# Fitting an antibody to a CobW C-terminal domain

A site that mixes exposed hydrophobic side chains with charged groups and open backbone poses a chemical problem: a binder must cover the greasy parts while making up for the water it strips from the polar ones. Here that site lay on a CobW C-terminal domain-containing protein from Pseudomonas, and the binder was an antibody Fv.

Target sequence: MSKAPSVDRISSLVLRTEQALDLDRLSEFMNELLEDHGKQLLRYKGVLSVIDEPRRMVFQGVLKLYGFDWDSEWAEGEVRESVMVFIADDLPEEKIRQGFERMLAG

Starting design: VH: QVQLVQSGAEVKKPGSSVKVSCKASGYTNAVYSIHWVRQAPGQGLEWMGIIDTYNGETYYNQRFKGRVTITADESTSTAYMELSSLRSEDTAVYYCARQAIFNFYIDYWGQGTLVTVSS VL: DIVMTQTPLSLSVTPGQPASISCRSSQSLAFSKSFTLLHWYLQKPGQSPQLLIYKVSNRASGVPDRFSGSGSGTDFTLKISRVEAEDVGVYYCMQSLQAPPTFGQGTKLEIK

Here is the predicted structure of the unmutated complex.
Amino acid sequence: MSKAPSVDRISSLVLRTEQALDLDRLSEFMNELLEDHGKQLLRYKGVLSVIDEPRRMVFQGVLKLYGFDWDSEWAEGEVRESVMVFIADDLPEEKIRQGFERMLAG
Amino acid sequence: QVQLVQSGAEVKKPGSSVKVSCKASGYTNAVYSIHWVRQAPGQGLEWMGIIDTYNGETYYNQRFKGRVTITADESTSTAYMELSSLRSEDTAVYYCARQAIFNFYIDYWGQGTLVTVSS
Amino acid sequence: DIVMTQTPLSLSVTPGQPASISCRSSQSLAFSKSFTLLHWYLQKPGQSPQLLIYKVSNRASGVPDRFSGSGSGTDFTLKISRVEAEDVGVYYCMQSLQAPPTFGQGTKLEIK
Repeated sequence: MSKAPSVDRISSLVLRTEQALDLDRLSEFMNELLEDHGKQLLRYKGVLSVIDEPRRMVFQGVLKLYGFDWDSEWAEGEVRESVMVFIADDLPEEKIRQGFERMLAG
Repeated sequence: QVQLVQSGAEVKKPGSSVKVSCKASGYTNAVYSIHWVRQAPGQGLEWMGIIDTYNGETYYNQRFKGRVTITADESTSTAYMELSSLRSEDTAVYYCARQAIFNFYIDYWGQGTLVTVSS
Repeated sequence: DIVMTQTPLSLSVTPGQPASISCRSSQSLAFSKSFTLLHWYLQKPGQSPQLLIYKVSNRASGVPDRFSGSGSGTDFTLKISRVEAEDVGVYYCMQSLQAPPTFGQGTKLEIK
């Protein structure tokens, strides 16, 4: 009888885009992910480019009422890339990536 | 379908403490924030504080600083609000209320818990 | 703290007639160009508050389309196009831009 290796189900999912984000659709995407998998998340953070907004939006930084907060402005000429990182116990990565692409397709 | 079920009514003496529970039922993988809001008889709504059930962070209305402690037990999906050094003006209905973390508004409320403080 | 002021504080309406409730904030409630963090709740007699309108003009699930919200900056309005008996209760506006979130004083709606 073989003993299975110590299971490290911890994985990371990185979502990236240079497309400026619609905040309503982003909120919907994030809330669905947290509703379906919130207790599986060990850590999540992001730096985001939002439509018509010169400031970075972050999550993990604290507005104590909400998941999102504002940070410094994007520099002139800087490529504005949104990056979201999720560290979790066993996420359905392909389905989440498909949801992310749907959020972008608006 | 999240439901928030609170503990039953309480009668307390001035100077004592009360701890109200708020159990969330429904889909068990979710994380969210729980607000506490009170309503004195015939009065409006007064916000007391919030807890984020993902990371346990709390924020309190300064008007209650030092008297309110909000906690959560993730394993039972239950949040608690404890109010100490009770006074007669603390007589109120106490509500817990849920916010999805990336919403900007409360979406579900518990049924309320009447706390009566009388000598 | 952001002060929320509702007018009127009480309103009696004949069934089928319109109703309008005003809410004013002591400062702008804009979070971004697209988000203004003003919400409306209804507390029916003997019940907990329930979400009615979020982010100025979005109806919560199950809310009839006779309810509408409008406004920007510091001035907001809730309208009921045709009041029905089930609409009685106390209406609260709420801001969620800054901690502590704050409520208006409430507007009690009654049927004549």

Structures and outcomes alike were computed predictions, not assay measurements. Numbering is sequential along each chain rather than by an antibody scheme. Binder residues carry the prefix VH or VL, and all others belong to the target.

At the start, CDR-H1 lay along the helix bearing L34 and E35, CDR-H3 reached between that helix and the loop from V62 to F68, and VL covered L23, D24, W70 and part of the loop. Each candidate was made from, and compared with, the best design so far, called the parent sequence.

## The VL loops and CDR-H3

The first candidate combined VH Y59S with VL F31D, and predicted affinity stayed about level. VH position 59 had no steady contact with either side chain. VL F31 had rested against L23, M57 and W70, whereas the aspartate kept W70 and formed a salt bridge with R55. The new charge pair may have offset the lost hydrophobic contact.

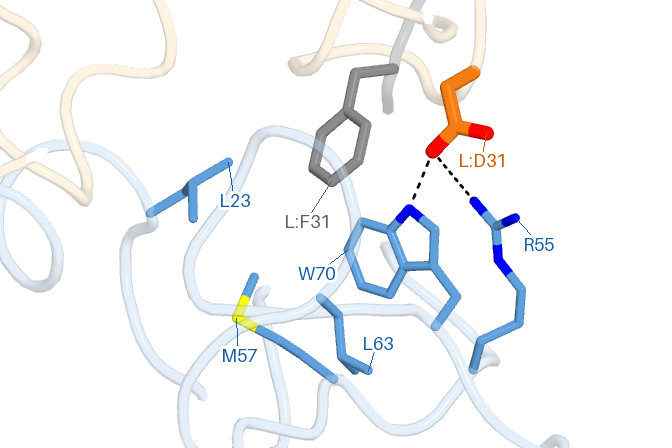
VL F31D near L23, R55, M57 and W70, with the old side chain gray, the new one orange and target residues blue. Here and below, any dashes link polar atoms that lie close in one sampled model; the text counts only contacts that most of the models share.

VL A99M, in CDR-L3, was expected neither to help nor to hurt. Alanine already touched L65, and methionine touched the same residue without reaching another, so the extra length apparently had little to offer.

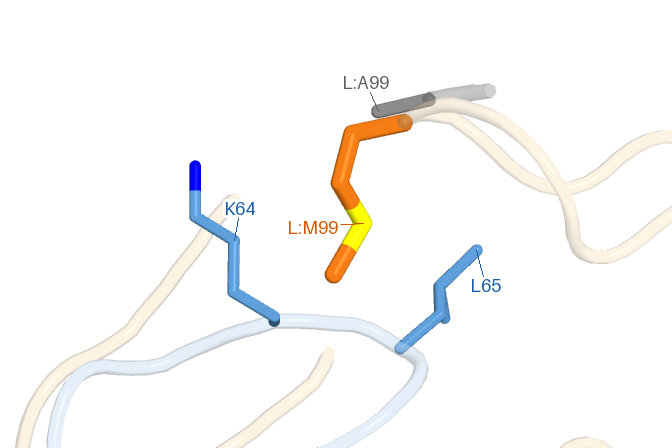
VL A99M beside target K64 and L65.

With VH I101L, predicted affinity was essentially unchanged. Both isomers leaned on L34 and made a backbone-to-backbone hydrogen bond with G67. Moving the branch point preserved what this CDR-H3 residue did.

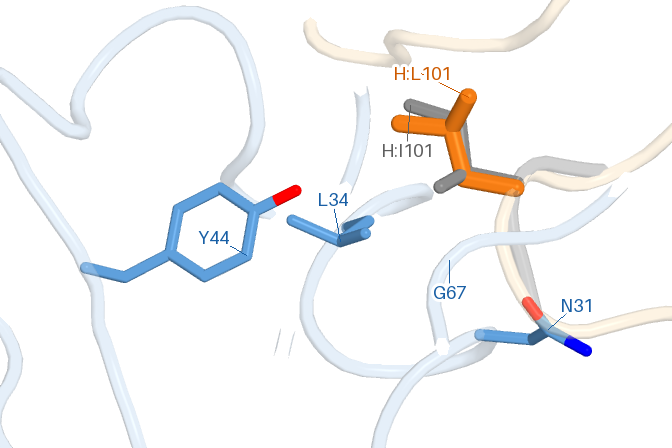
VH I101L among target N31, L34, Y44 and G67.

Pairing VH Y27K with VH F102R made predicted affinity fall sharply. VH Y27 had no steady partner, but VH F102 had occupied a largely hydrophobic pocket formed by M30, L34, Y44, F59, G67 and F68. The candidate could not be placed reliably, so its contacts were unknown. Putting a charge into that pocket was a plausible cause, although the two replacements were not separated.

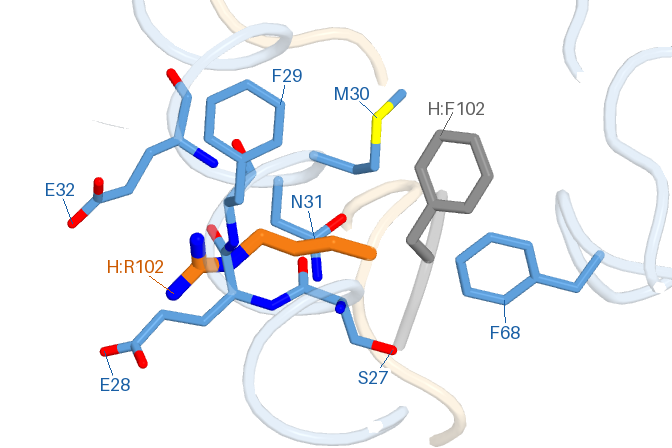
VH F102R, with the variant laid onto the earlier design's pose, near target S27, M30, N31 and F68.

VL P101E left predicted affinity much as it was. Proline had contacted L65, while glutamate lay against Y66 and hydrogen-bonded to it. Elsewhere, VH lost hydrogen bonds to K39 and to the backbone of L65 and G67, so gains and losses may have cancelled.

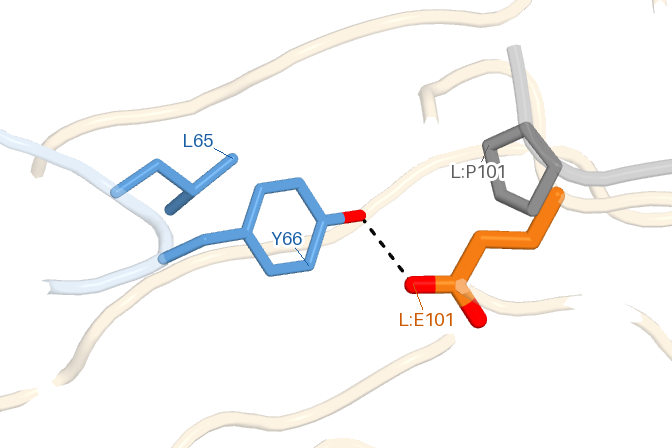
VL P101E beside target L65 and Y66.

The replacement VH I101Q was predicted to be neutral. Glutamine retained the contact with L34 and the main-chain bond to G67. Since isoleucine, leucine and glutamine all served, backbone placement seemed to matter more here than a strictly hydrophobic side chain.

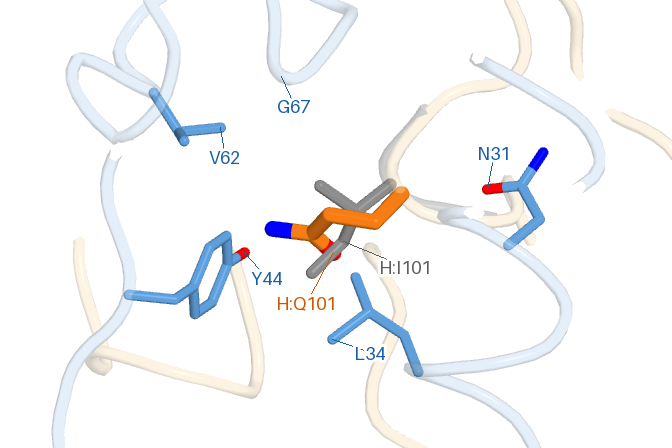
VH I101Q near target L34, Y44, V62 and G67.

Together, VH N103Y and VL F31P were expected to hurt greatly. VH N103 had hydrogen-bonded to N31, and the tyrosine merely lay against S27 and N31. The VL proline still touched W70 and gained a backbone bond to R55, but gave up L23, M57 and the backbone bond to W70. Proline lacks an amide hydrogen and restricts loop shape, so either replacement could have been responsible.

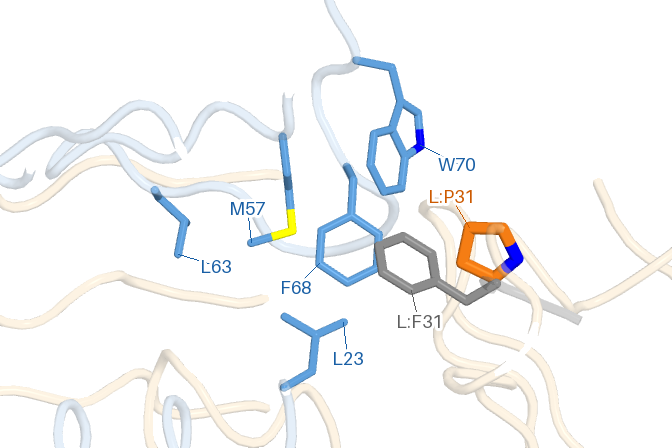
VL F31P near target L23, M57, F68 and W70.

Predicted affinity fell for the candidate carrying VH V31T and VH F102M. Threonine kept valine's backbone bond to L34 but no longer nestled against L34 or K39. Methionine reached all the pocket residues that phenylalanine had reached, though a flexible chain may fill such a space less well than a flat ring. The cost could have come from either position, and the starting design remained the parent sequence.

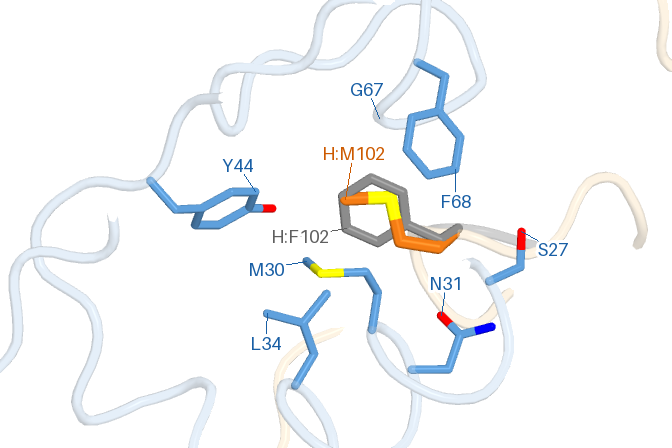
VH F102M among target M30, L34, Y44 and F68.

## CDR-L1, facing D24 and W70

VL F35Y raised predicted affinity, and this candidate became the parent sequence. Phenylalanine had lain against L23 and D24. Tyrosine preserved those contacts and added hydrogen bonds to the side chain and backbone of D24. A ring tipped with a hydroxyl probably suited this spot because a greasy residue and an acidic one sat side by side.

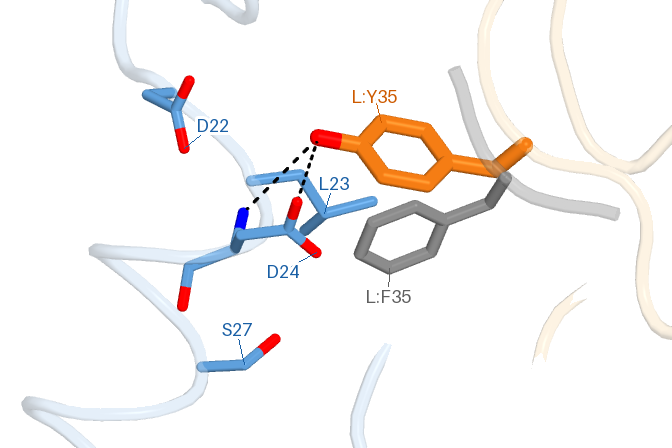
VL F35Y beside target D22, L23, D24 and S27.

On that background, VL F31R was expected to hurt and was not kept. Phenylalanine had contacted M57 and W70. Arginine kept W70, exchanged M57 for F68 and bonded through its backbone to R55, while the hydrogen bonds from VL Y35 to D24 and from VH I101 to G67 disappeared. Aspartate had been tolerated here in a paired replacement, so the trouble may have been bulk or positive charge near R55, rather than polarity itself.

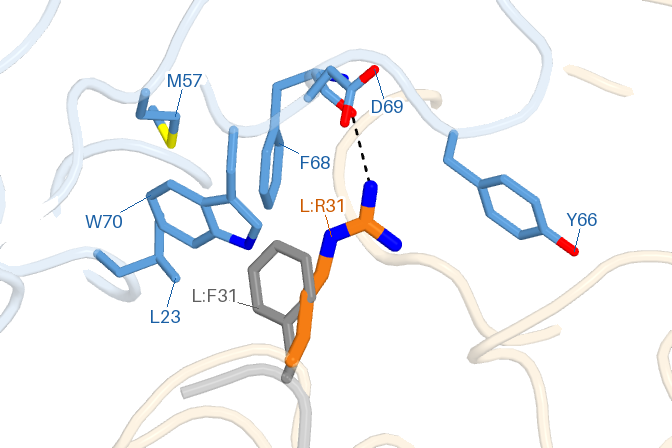
VL F31R near target M57, F68 and W70.

## CDR-H1 and CDR-L1

Predicted affinity rose with VH S33F, which joined VL Y35 in the parent sequence. Serine had made no lasting contact, whereas phenylalanine reached K64, L65 and Y66. The backbone of VL L97 also gained a hydrogen bond to Y66, although VL Y35 lost its bond to the backbone of D24. The benefit probably came from engaging a stretch of loop that serine was too short to reach.

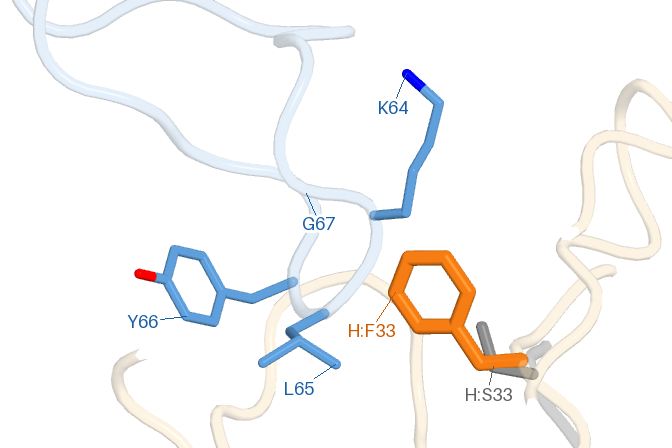
VH S33F beside target K64, L65, Y66 and G67.

VH F33Y made no appreciable difference to predicted affinity, so phenylalanine stayed. Tyrosine lay against L63 and Y66 and hydrogen-bonded to the backbone of K64, but surrendered the packing against K64 and L65. This hydroxyl seemed to trade one interaction for another, unlike the one at VL position 35, which had added to existing contacts.

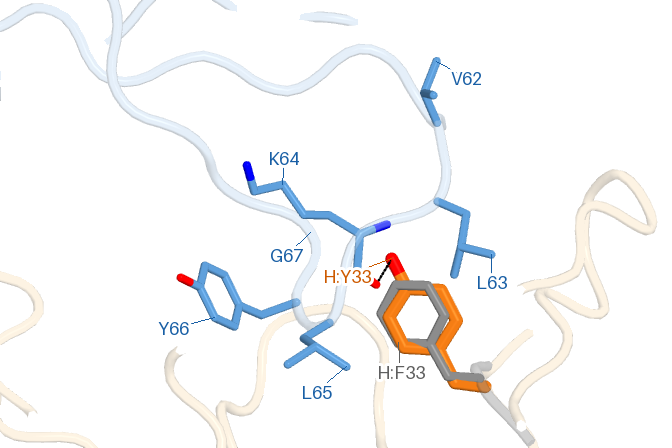
VH F33Y along target L63, K64, L65 and Y66.

VL Y35L lowered predicted affinity. In the parent sequence, tyrosine covered L23 and D24, while leucine only grazed L23. Hydrophobic character alone appeared insufficient without the reach and breadth of a ring, and tyrosine was retained.

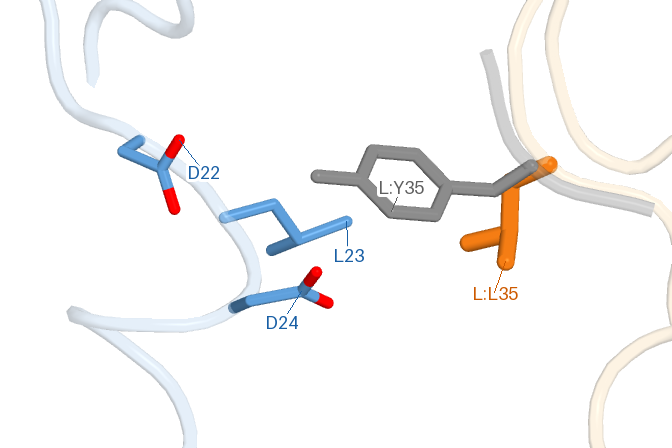
VL Y35L beside target D22, L23 and D24.

Predicted affinity held steady with VH Y27N, which was not carried forward. In the current parent sequence the tyrosine touched E35, and asparagine substituted a hydrogen bond to that residue's backbone. Either way of meeting the helix seemed adequate.

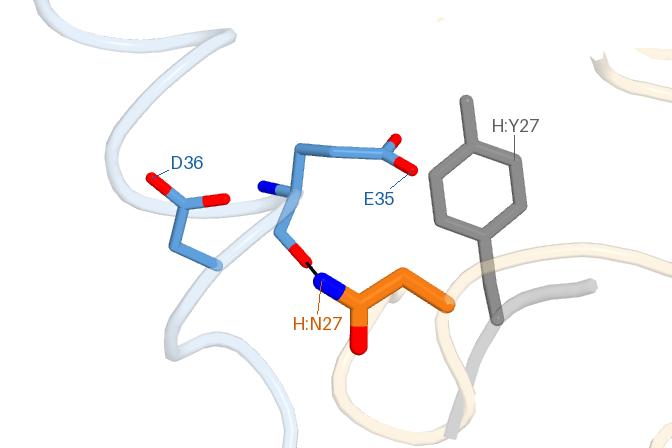
VH Y27N beside target E35 and D36.

## The VH loops around Y66

The combination of VH F33R and VH F104P was expected to help, and both entered the parent sequence. Arginine exchanged the ring's packing for hydrogen bonds to the backbone of K64 and L65, a natural role for a long side chain rich in donors. VH F104 had touched L23, Y66 and F68, whereas proline touched only Y66. Meanwhile VL F31 moved from M57 to F68, and VL S96 gained contact with L65. This candidate alone could not apportion the credit.

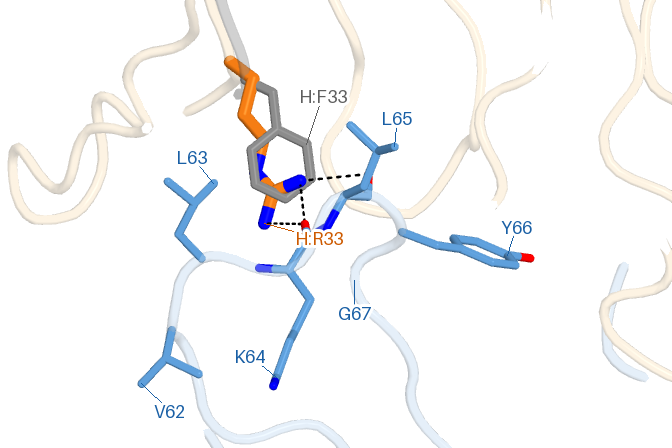
VH F33R along target L63, K64, L65 and Y66.

The reversal VH P104F made predicted affinity fall, so proline stayed. Phenylalanine regained L23 alongside Y66, but VL F31 lost F68 and VL S96 lost L65. Because VH R33 was held constant, this comparison isolated a benefit from proline in that background. It may have stiffened CDR-H3 or left room for VL to settle against the target.

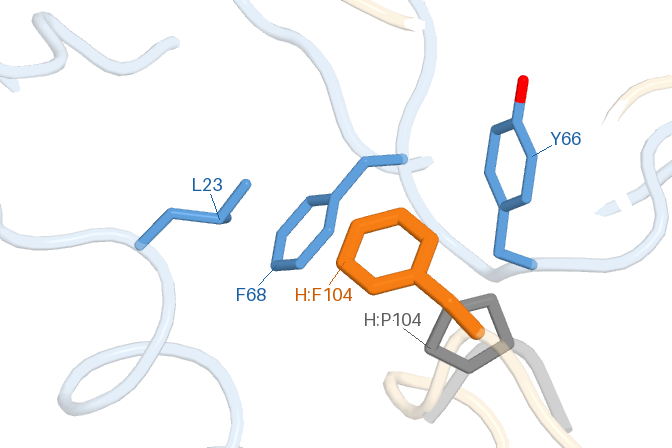
VH P104F near target L23, Y66 and F68.

With VH F102R and VH P104Y together, predicted affinity dropped steeply. Arginine entered the pocket and hydrogen-bonded to Y44 and the backbone of G67, but lost phenylalanine's contact with L34. Tyrosine kept Y66 and added a bond to D24, while the bonds from VH I101 to G67 and VH N103 to N31 vanished. The new polar contacts probably could not repay the burial of a charge, though removing proline may also have contributed.

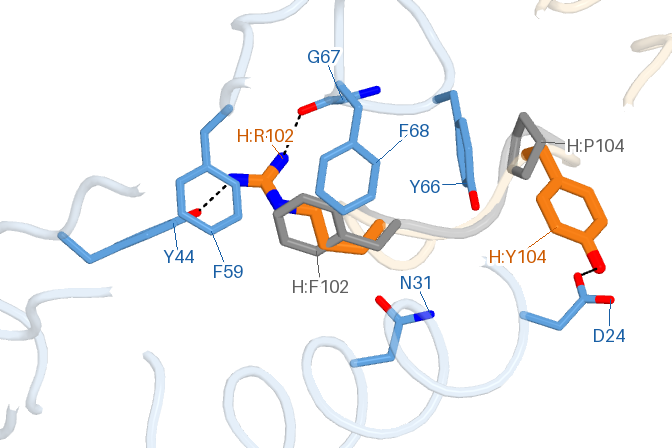
VH F102R and VH P104Y among target D24, N31, Y44, F59, Y66 and F68.

## The interface as a whole

The best design carried VL F35Y, VH S33R and VH F104P. Its predicted affinity was far above that of the start, and its interface was modelled with confidence.

Final design: VH: QVQLVQSGAEVKKPGSSVKVSCKASGYTNAVYRIHWVRQAPGQGLEWMGIIDTYNGETYYNQRFKGRVTITADESTSTAYMELSSLRSEDTAVYYCARQAIFNPYIDYWGQGTLVTVSS VL: DIVMTQTPLSLSVTPGQPASISCRSSQSLAFSKSYTLLHWYLQKPGQSPQLLIYKVSNRASGVPDRFSGSGSGTDFTLKISRVEAEDVGVYYCMQSLQAPPTFGQGTKLEIK

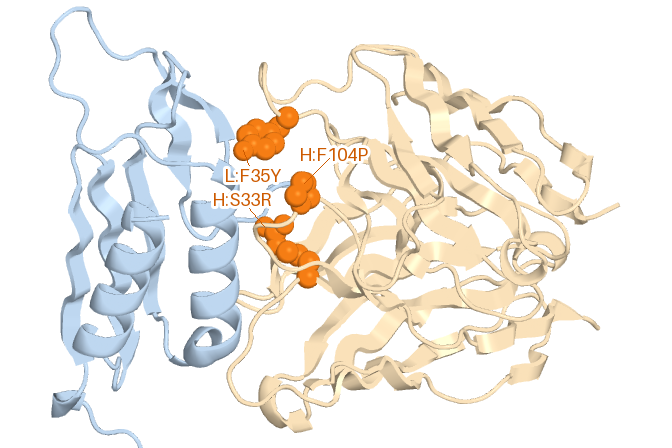
The final complex, with the target pale blue, the binder pale orange and side chains that differ from the start as orange spheres.

The predictions favored a hydrophobic center surrounded by well-placed hydrogen bonds. Phenylalanine at VH 102 filled the pocket lined by M30, L34, Y44, F59 and F68, with VH N103 bonding to N31 and proline preferred over phenylalanine at VH 104. VH N29 through V31 and VH Y54 held target backbone, although their contributions were never isolated.

Around that center, VL 35 did best as tyrosine, able both to cover L23 and to bond with D24, though that bond did not appear in every model. VH 33 favored a side chain long enough to reach K64 and L65, whether aromatic or arginine. VL 31 accepted phenylalanine against W70 or, in a paired replacement, aspartate beside R55. VH 27, VH 101, VL 99 and VL 101 tolerated the single replacements tried without a predicted gain.

The predictions argued against arginine at VL 31 and leucine at VL 35. On the less direct evidence of paired replacements, they also discouraged proline at VL 31, tyrosine at VH 103, threonine at VH 31 and giving up the ring at VH 102, above all for a positive charge.